# Editing a minibinder against the toxin CcdB

The target, CcdB from Providencia, the toxin of a type II toxin-antitoxin system: MQFIVYEYKRVSHYKMFVDVQSDIVNTPGRRMVIPLIESHNLSEKVSHSLFPVVNINGNDYRVMTTELTSVSETVMGKVTSDICTDADTIKNAINLMFWGV

The starting binder, 63 residues long: SREEIYRKYEEAKARFSAKVEEYRRKAEEDPENREYYLAEVEKYERYLEAAEHVMFIFLEDLN

A model of the two together, with the target as the first chain:
Amino acid sequence: MQFIVYEYKRVSHYKMFVDVQSDIVNTPGRRMVIPLIESHNLSEKVSHSLFPVVNINGNDYRVMTTELTSVSETVMGKVTSDICTDADTIKNAINLMFWGV
Amino acid sequence: SREEIYRKYEEAKARFSAKVEEYRRKAEEDPENREYYLAEVEKYERYLEAAEHVMFIFLEDLN
Repeated sequence: MQFIVYEYKRVSHYKMFVDVQSDIVNTPGRRMVIPLIESHNLSEKVSHSLFPVVNINGNDYRVMTTELTSVSETVMGKVTSDICTDADTIKNAINLMFWGV
Repeated sequence: SREEIYRKYEEAKARFSAKVEEYRRKAEEDPENREYYLAEVEKYERYLEAAEHVMFIFLEDLN
């Protein structure tokens, strides 16, 4: 579900990911997602507009926008958060990456 | 407007396709850096796959 954060069911370099797939796009068995890493694992000098910070259960994470990818629903694990309130921030980052502002 | 989003989508696809071609050519012309160029190819191919999804994310915002 869009802007729901999930844990990976399998071993992954990333702890969690956010689903960003639009409700009008239907891809059975797959979702478009952006991985998240804990904020301390990324330099503060890395762009906050392209790699925004989101807070999940009291901890800050960076949205790894350039790592946007498709994943199988079989790797989508436990729901950890709903970050719909960060939707505009995340969409702005996607806009920067794809449209070249 | 919907037309602007479609145009941005087509422009992004063209830009990413050109990058794929550029880095494939560089991988052939400069084998010493082949691994780096192929990583760039993989990145832009992933973006080509994602471009339609991104277009619909922004089309949804118009409603």

The site includes a target helix bearing Lys91, Ile94, Asn95, Met97, Phe98 and Trp99, the strand residue Met32, and loops around Ser22 to Val25 and Thr66 to Leu68. The binder meets it with two helices. Every structure and outcome here comes from computation, not experiment. Each variant is built on the running best, initially the starting binder, and compared with it.

## Methionine in place of Tyr9, threonine in place of Glu60

Q: What is the net effect of these two edits on binding?

A: A large predicted loss. The binder's Tyr9 only grazes the target's Trp99, while its Glu60 hydrogen-bonds to the target's Ser22, despite the like charge of Asp23 nearby. The variant has no reliable pose. Threonine may be too short for that bond, but either edit could be responsible.

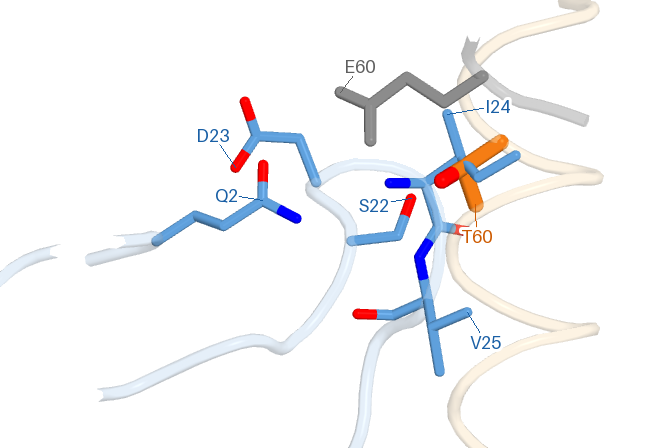
Threonine in place of Glu60, overlaid on the earlier pose near Ser22 and Asp23, with the old side chain gray, the new one orange and target residues blue. In every panel, a dashed line is a polar contact in that particular model; the discussion ignores those that don't recur across predictions.

## Tryptophan in place of Phe58

Q: Does this variant hold on to the target more tightly?

A: Seemingly not; its predicted grip loosens. Phe58, on the binder's second helix, rests against the target's Lys91, Asn95 and Trp99. With tryptophan the complex cannot be modelled confidently, perhaps because the larger ring fits poorly in these surroundings.

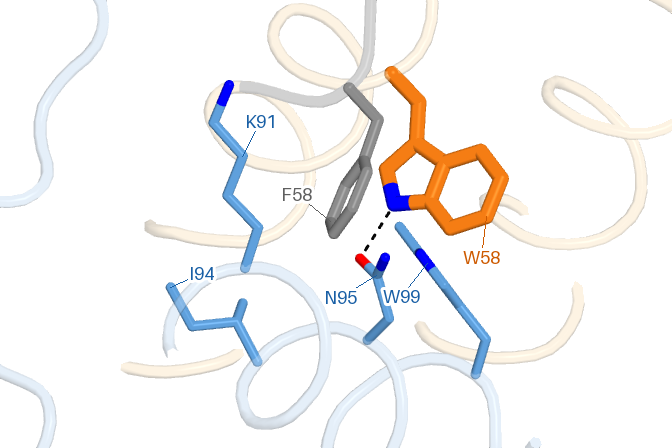
Tryptophan in place of Phe58, with the target's Lys91, Asn95 and Trp99.

## Leucine in place of Tyr47 and of Met55

Q: True or false: with both leucines, the binder no longer binds as well as the running best.

A: True, it is predicted to bind less well, and its placement becomes uncertain. The binder's Tyr47 hydrogen-bonds to the target's Thr66 backbone and lies against Met97 and Phe98; the binder's Met55 just brushes the target's Trp99. Leucine's side chain cannot make that bond, a plausible cost, though the edits are not separated.

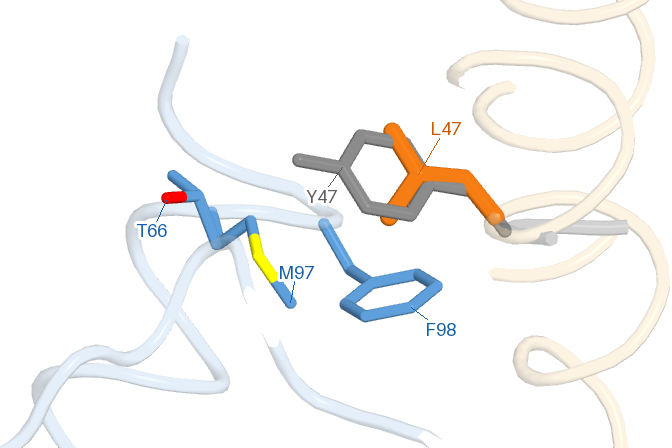
Leucine in place of Tyr47, with the target's Thr66, Met97 and Phe98.

## Isoleucine in place of Met55

Q: Does this edit give the binder better affinity?

A: No, poorer predicted affinity. The faint touch on the target's Trp99 gives way to no lasting contact. Elsewhere, the binder's Glu60 gains a salt bridge to the target's Lys91, but its Ala50 and Val54 lose the target's Phe98 and Ile94, respectively. The branched side chain may disturb how the helix sits.

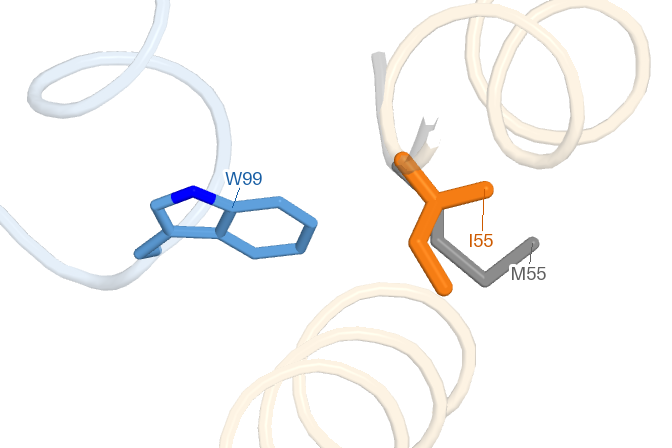
Isoleucine in place of Met55, with the target's Trp99.

## Serine in place of Phe56

Q: Is this variant a gain, a loss or neutral for binding?

A: A large predicted loss. The binder's Phe56 covers Ile24 and Val25, a greasy patch on a target loop. Small, polar serine probably leaves that patch bare, and no dependable pose emerges.

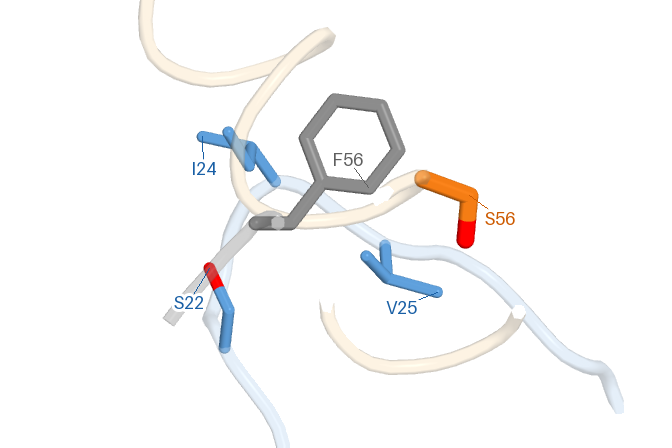
Serine in place of Phe56, overlaid on the earlier pose beside the target's Ile24 and Val25.

## Isoleucine in place of Phe58

Q: A basic question, but what does this edit do to affinity?

A: It reduces predicted affinity and leaves the pose in doubt. Isoleucine is hydrophobic, but it lacks the flat ring that Phe58 lays against the target's Lys91, Asn95 and Trp99. Shape seems to matter here as well as greasiness.

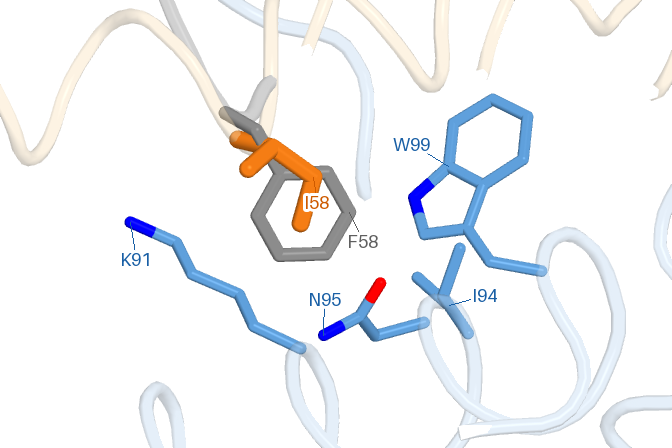
Isoleucine in place of Phe58, with the target's Lys91, Asn95 and Trp99.

## Leucine in place of Arg15

Q: What is the net effect on binding?

A: A predicted net loss. From the binder's first helix, Arg15 hydrogen-bonds to the backbone of the target's Phe98. Leucine makes no stable contact, and the binder's Ala12 also comes off the target's Trp99. The long hydrogen-bond donor likely helps tether this helix.

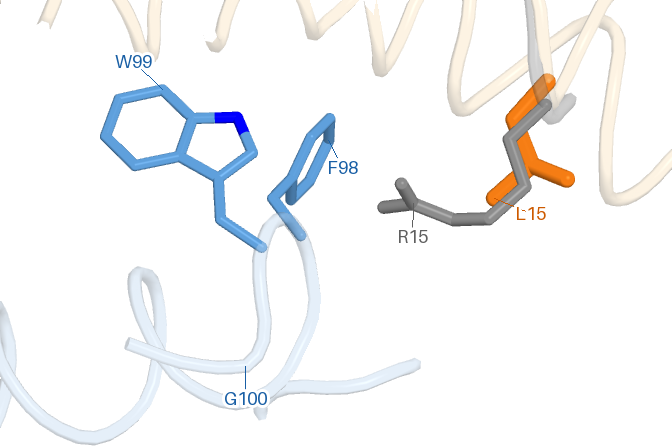
Leucine in place of Arg15, with the target's Phe98, Trp99 and Gly100.

## Methionine in place of Phe58

Q: Does this variant grip the target more tightly?

A: Seemingly not; the modelled grip loosens, with no trustworthy pose. A flexible chain is apparently a poor substitute for a rigid ring against the target's Lys91, Asn95 and Trp99.

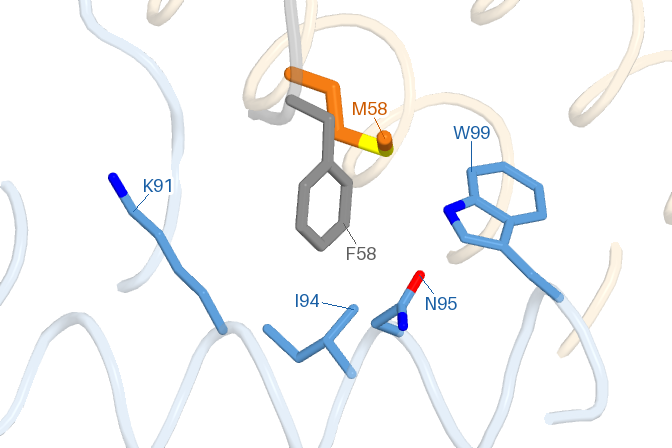
Methionine in place of Phe58, overlaid on the earlier pose beside the target's Lys91, Asn95 and Trp99.

## Tryptophan in place of Tyr47 and of Glu52

Q: True or false: with both tryptophans, the binder no longer binds as well as the running best.

A: False; it is predicted to bind better, and becomes the running best. The binder's Trp47 keeps tyrosine's bond to the target's Thr66 backbone and its contact with Met97, but gives up Phe98. Where Glu52 has no regular partner, Trp52 reaches the target's Val25.

The binder's Glu49, Ala50 and Ala51 also pick up the target's Met32, Leu68 and Phe98, respectively, while Ala50 leaves Met32. Broader nonpolar contact may explain the gain, but neither edit can claim it alone.

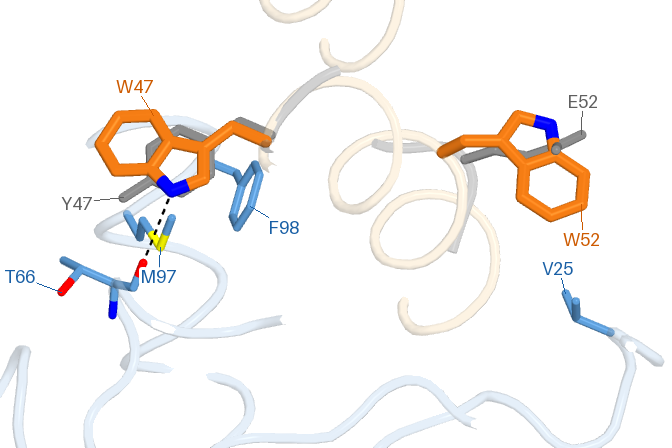
Tryptophan in place of Tyr47 and Glu52, with the target's Val25, Thr66, Met97 and Phe98.

## Tryptophan in place of Phe58, alongside Trp47 and Trp52

Q: Does this edit give better affinity than the running best has?

A: No, poorer predicted affinity. Here the binder's Phe58 touches the target's Lys91 and Asn95. Tryptophan keeps Asn95 and adds a hydrogen bond to it, but loses Lys91; the binder's Ala50 regains the target's Met32. The added bond apparently does not repay the lost packing.

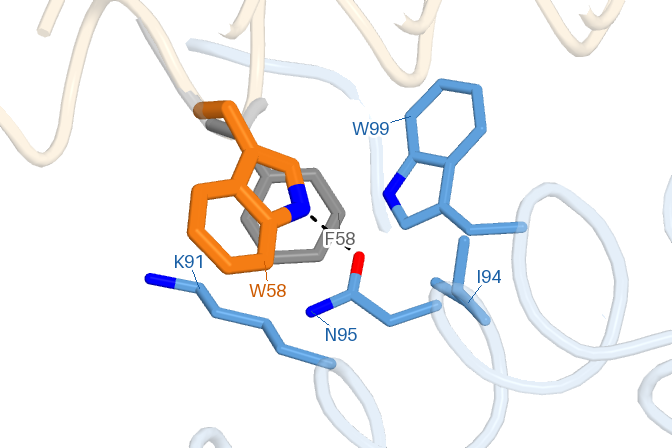
Tryptophan in place of Phe58, with the target's Lys91, Asn95 and Trp99.

## Alanine in place of Val54

Q: Is this a gain, a loss or neutral for binding?

A: A predicted gain, and the edit is carried forward. The binder's Val54 touches the target's Ile94 and Phe98. Alanine keeps Phe98, and the binder's Phe58, one turn along, takes over Ile94. A smaller side chain that favors helices may let this stretch settle closer.

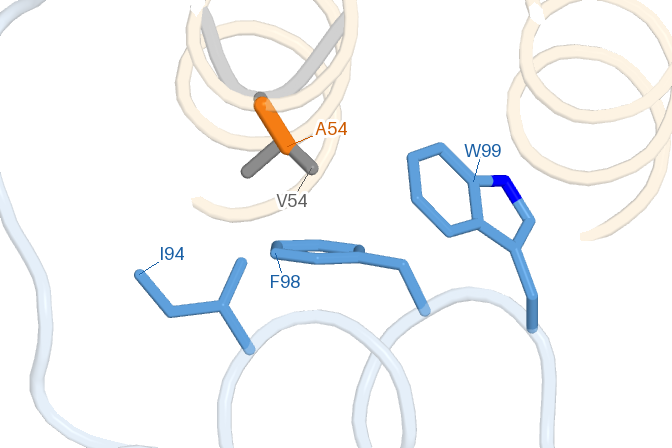
Alanine in place of Val54, with the target's Ile94, Phe98 and Trp99.

## Asparagine in place of Asp61

Q: Put simply, what does this edit do to affinity?

A: It lowers predicted affinity. The binder's Asp61 lies against the target's Lys91 and forms a salt bridge with it. Asparagine, similar in size but neutral, manages only a hydrogen bond, which suggests that the charge matters.

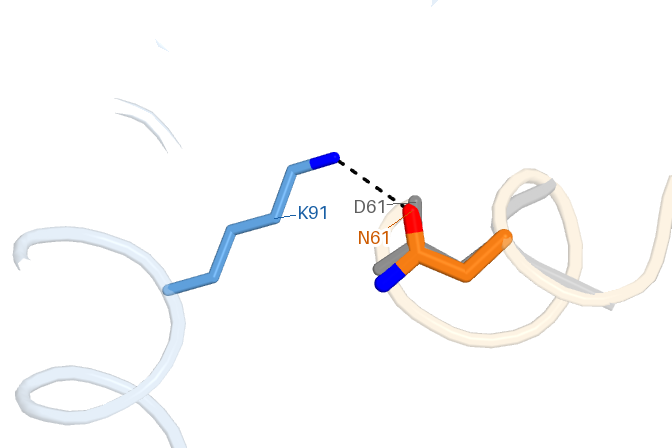
Asparagine in place of Asp61, with the target's Lys91.

## Tyrosine in place of Phe16 and of Trp47

Q: What net effect do the two tyrosines have on binding?

A: A large predicted loss. The binder's Tyr16 still meets the target's Phe98. Its Tyr47 retains the target's Met97 and the Thr66 backbone bond, losing only some packing on Thr66. Such small changes do not explain the drop, and it cannot be assigned to either edit.

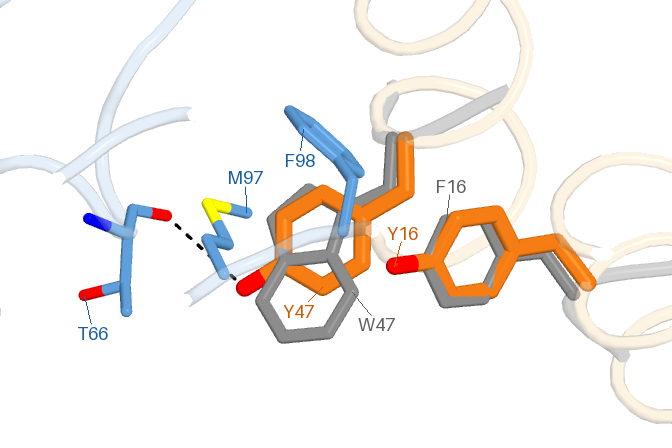
Tyrosine in place of Phe16 and Trp47, with the target's Thr66, Met97 and Phe98.

## Aspartate in place of Arg15, arginine in place of Ala50

Q: Does this variant hold the target more tightly?

A: Seemingly not; its predicted grip is far looser, and no convincing pose remains. Aspartate cannot donate arginine's hydrogen bond to the target's Phe98 backbone. The binder's Ala50 nestles among the target's Met32, Leu68 and Phe98, where a long, charged side chain probably fits badly. Either edit could do the damage.

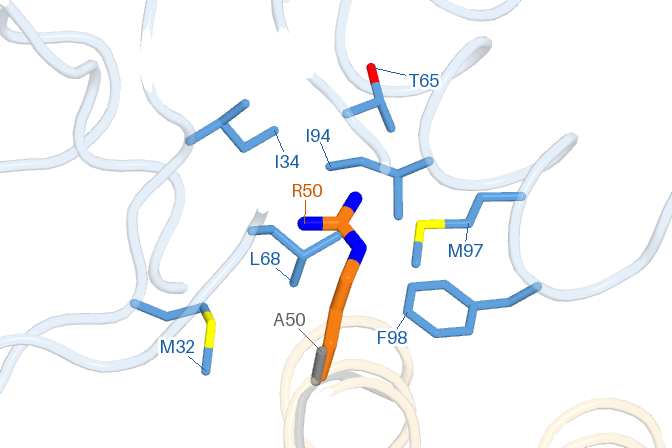
Arginine in place of Ala50, overlaid on the earlier pose among the target's Met32, Leu68 and Phe98.

## Glutamine in place of Glu49

Q: True or false: with this edit, the binder no longer binds as well as the running best.

A: True, it is predicted to bind less well. Both side chains rest on the target's Met32, though farther along the binder, Phe56 loses a backbone hydrogen bond to the target's Ser22. The local contacts offer no clear reason for the outcome.

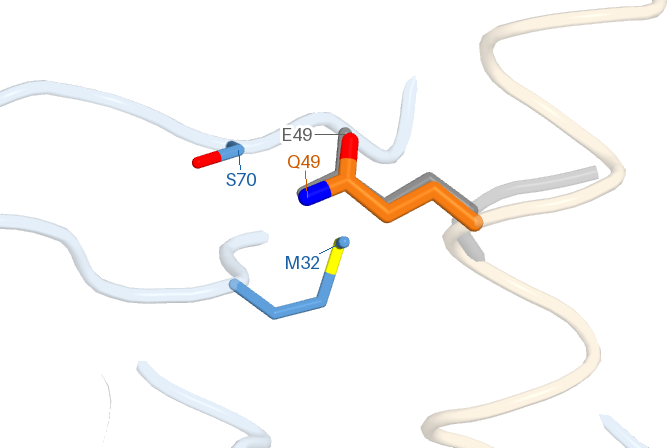
Glutamine in place of Glu49, with the target's Met32 and Ser70.

## Glutamine in place of Phe16, lysine in place of Phe58

Q: Do these edits give the binder better affinity?

A: No, much poorer predicted affinity, with an unresolved pose. The binder gives up one ring against the target's Phe98 and another against Lys91, Ile94, Asn95 and Trp99. Both replacements are polar, and lysine may also repel the target's Lys91. Their separate costs are unknown.

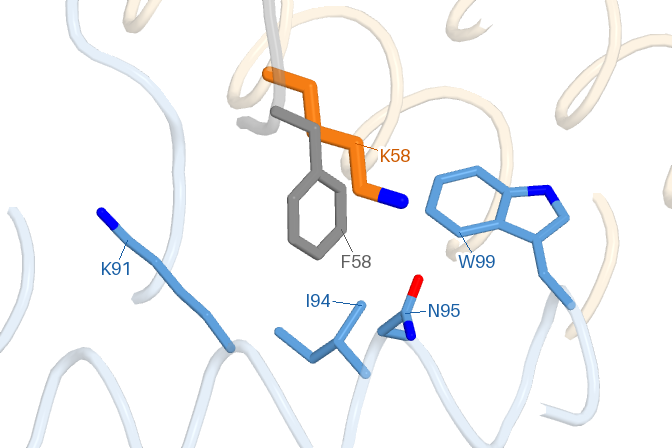
Lysine in place of Phe58, overlaid on the earlier pose beside the target's Lys91, Ile94, Asn95 and Trp99.

## Tryptophan in place of Phe58, alongside Ala54

Q: Gain, loss or neutral for binding?

A: A predicted gain, making this the running best. The binder's Trp58 leaves the target's Lys91 and Ile94, keeps Asn95 and Trp99, and reaches Val101. The binder's Tyr9 and Ala12 now lean on the target's Trp99, and its Glu60 bonds to the target's Gln2 and escapes the like charge of Asp23. Backbone hydrogen bonds from the binder's Lys8 and Phe56 are lost.

Since this edit's previous attempt, only position 54 has changed, so alanine there plausibly gives the larger ring room to find a better position.

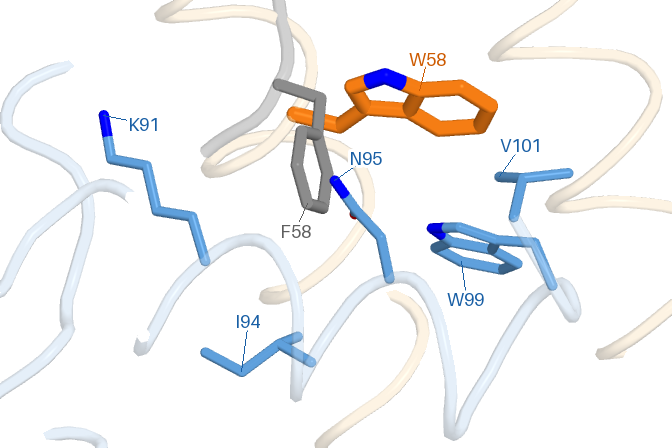
Tryptophan in place of Phe58, with the target's Asn95, Trp99 and Val101.

## Histidine in place of Lys8

Q: One simple question: what does this edit do to affinity?

A: It leaves predicted affinity about the same, and Lys8 stays. Either binder residue lies against the target's Trp99, so this contact seems not to need lysine's charge.

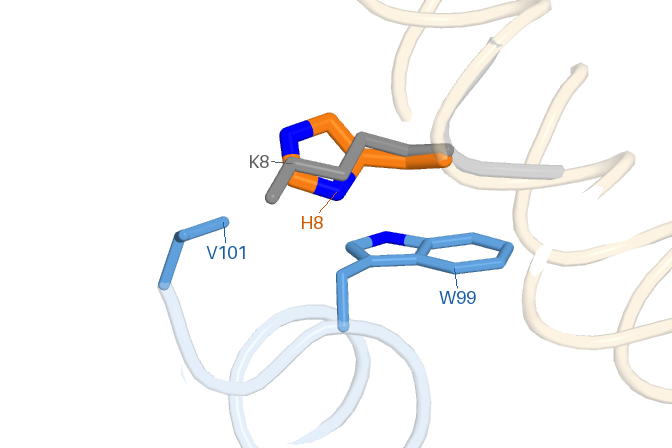
Histidine in place of Lys8, with the target's Trp99 and Val101.

## What CcdB wants from a binder

The best design overall carries tryptophan in place of Tyr47, Glu52 and Phe58, and alanine in place of Val54. It is predicted to bind far better than the start, with a confidently modelled interface.

Its sequence: SREEIYRKYEEAKARFSAKVEEYRRKAEEDPENREYYLAEVEKYERWLEAAWHAMFIWLEDLN

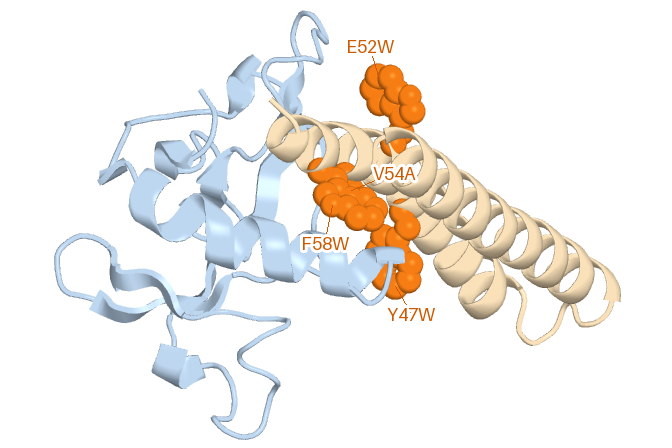
The final complex, with the target pale blue, the binder pale orange and the changed side chains as orange spheres.

The predictions favor aromatic binder residues over the target's nonpolar patches: Phe56 on Ile24 and Val25, Trp52 on Val25, Trp47 on Met97, Phe16 on Phe98, and Trp58 on Trp99 and Val101. Trp47 and Trp52 are supported only as a pair, and tryptophan at 58 helps only once 54 is alanine. Between these rings, small residues at 50 and 54 appear to suit the close approach to the target's Phe98.

They also favor polar anchors: the binder's Arg15 donating to the target's Phe98 backbone, and its Asp61 offering a negative charge to Lys91. The binder's Arg46 and Glu60 add hydrogen bonds to target loops, though neither is tested alone.

Within the binder, the predictions argue against nonaromatic residues at 58, serine at 56, isoleucine at 55, leucine at 15, and swapping the acids at 49 or 61 for their neutral amides.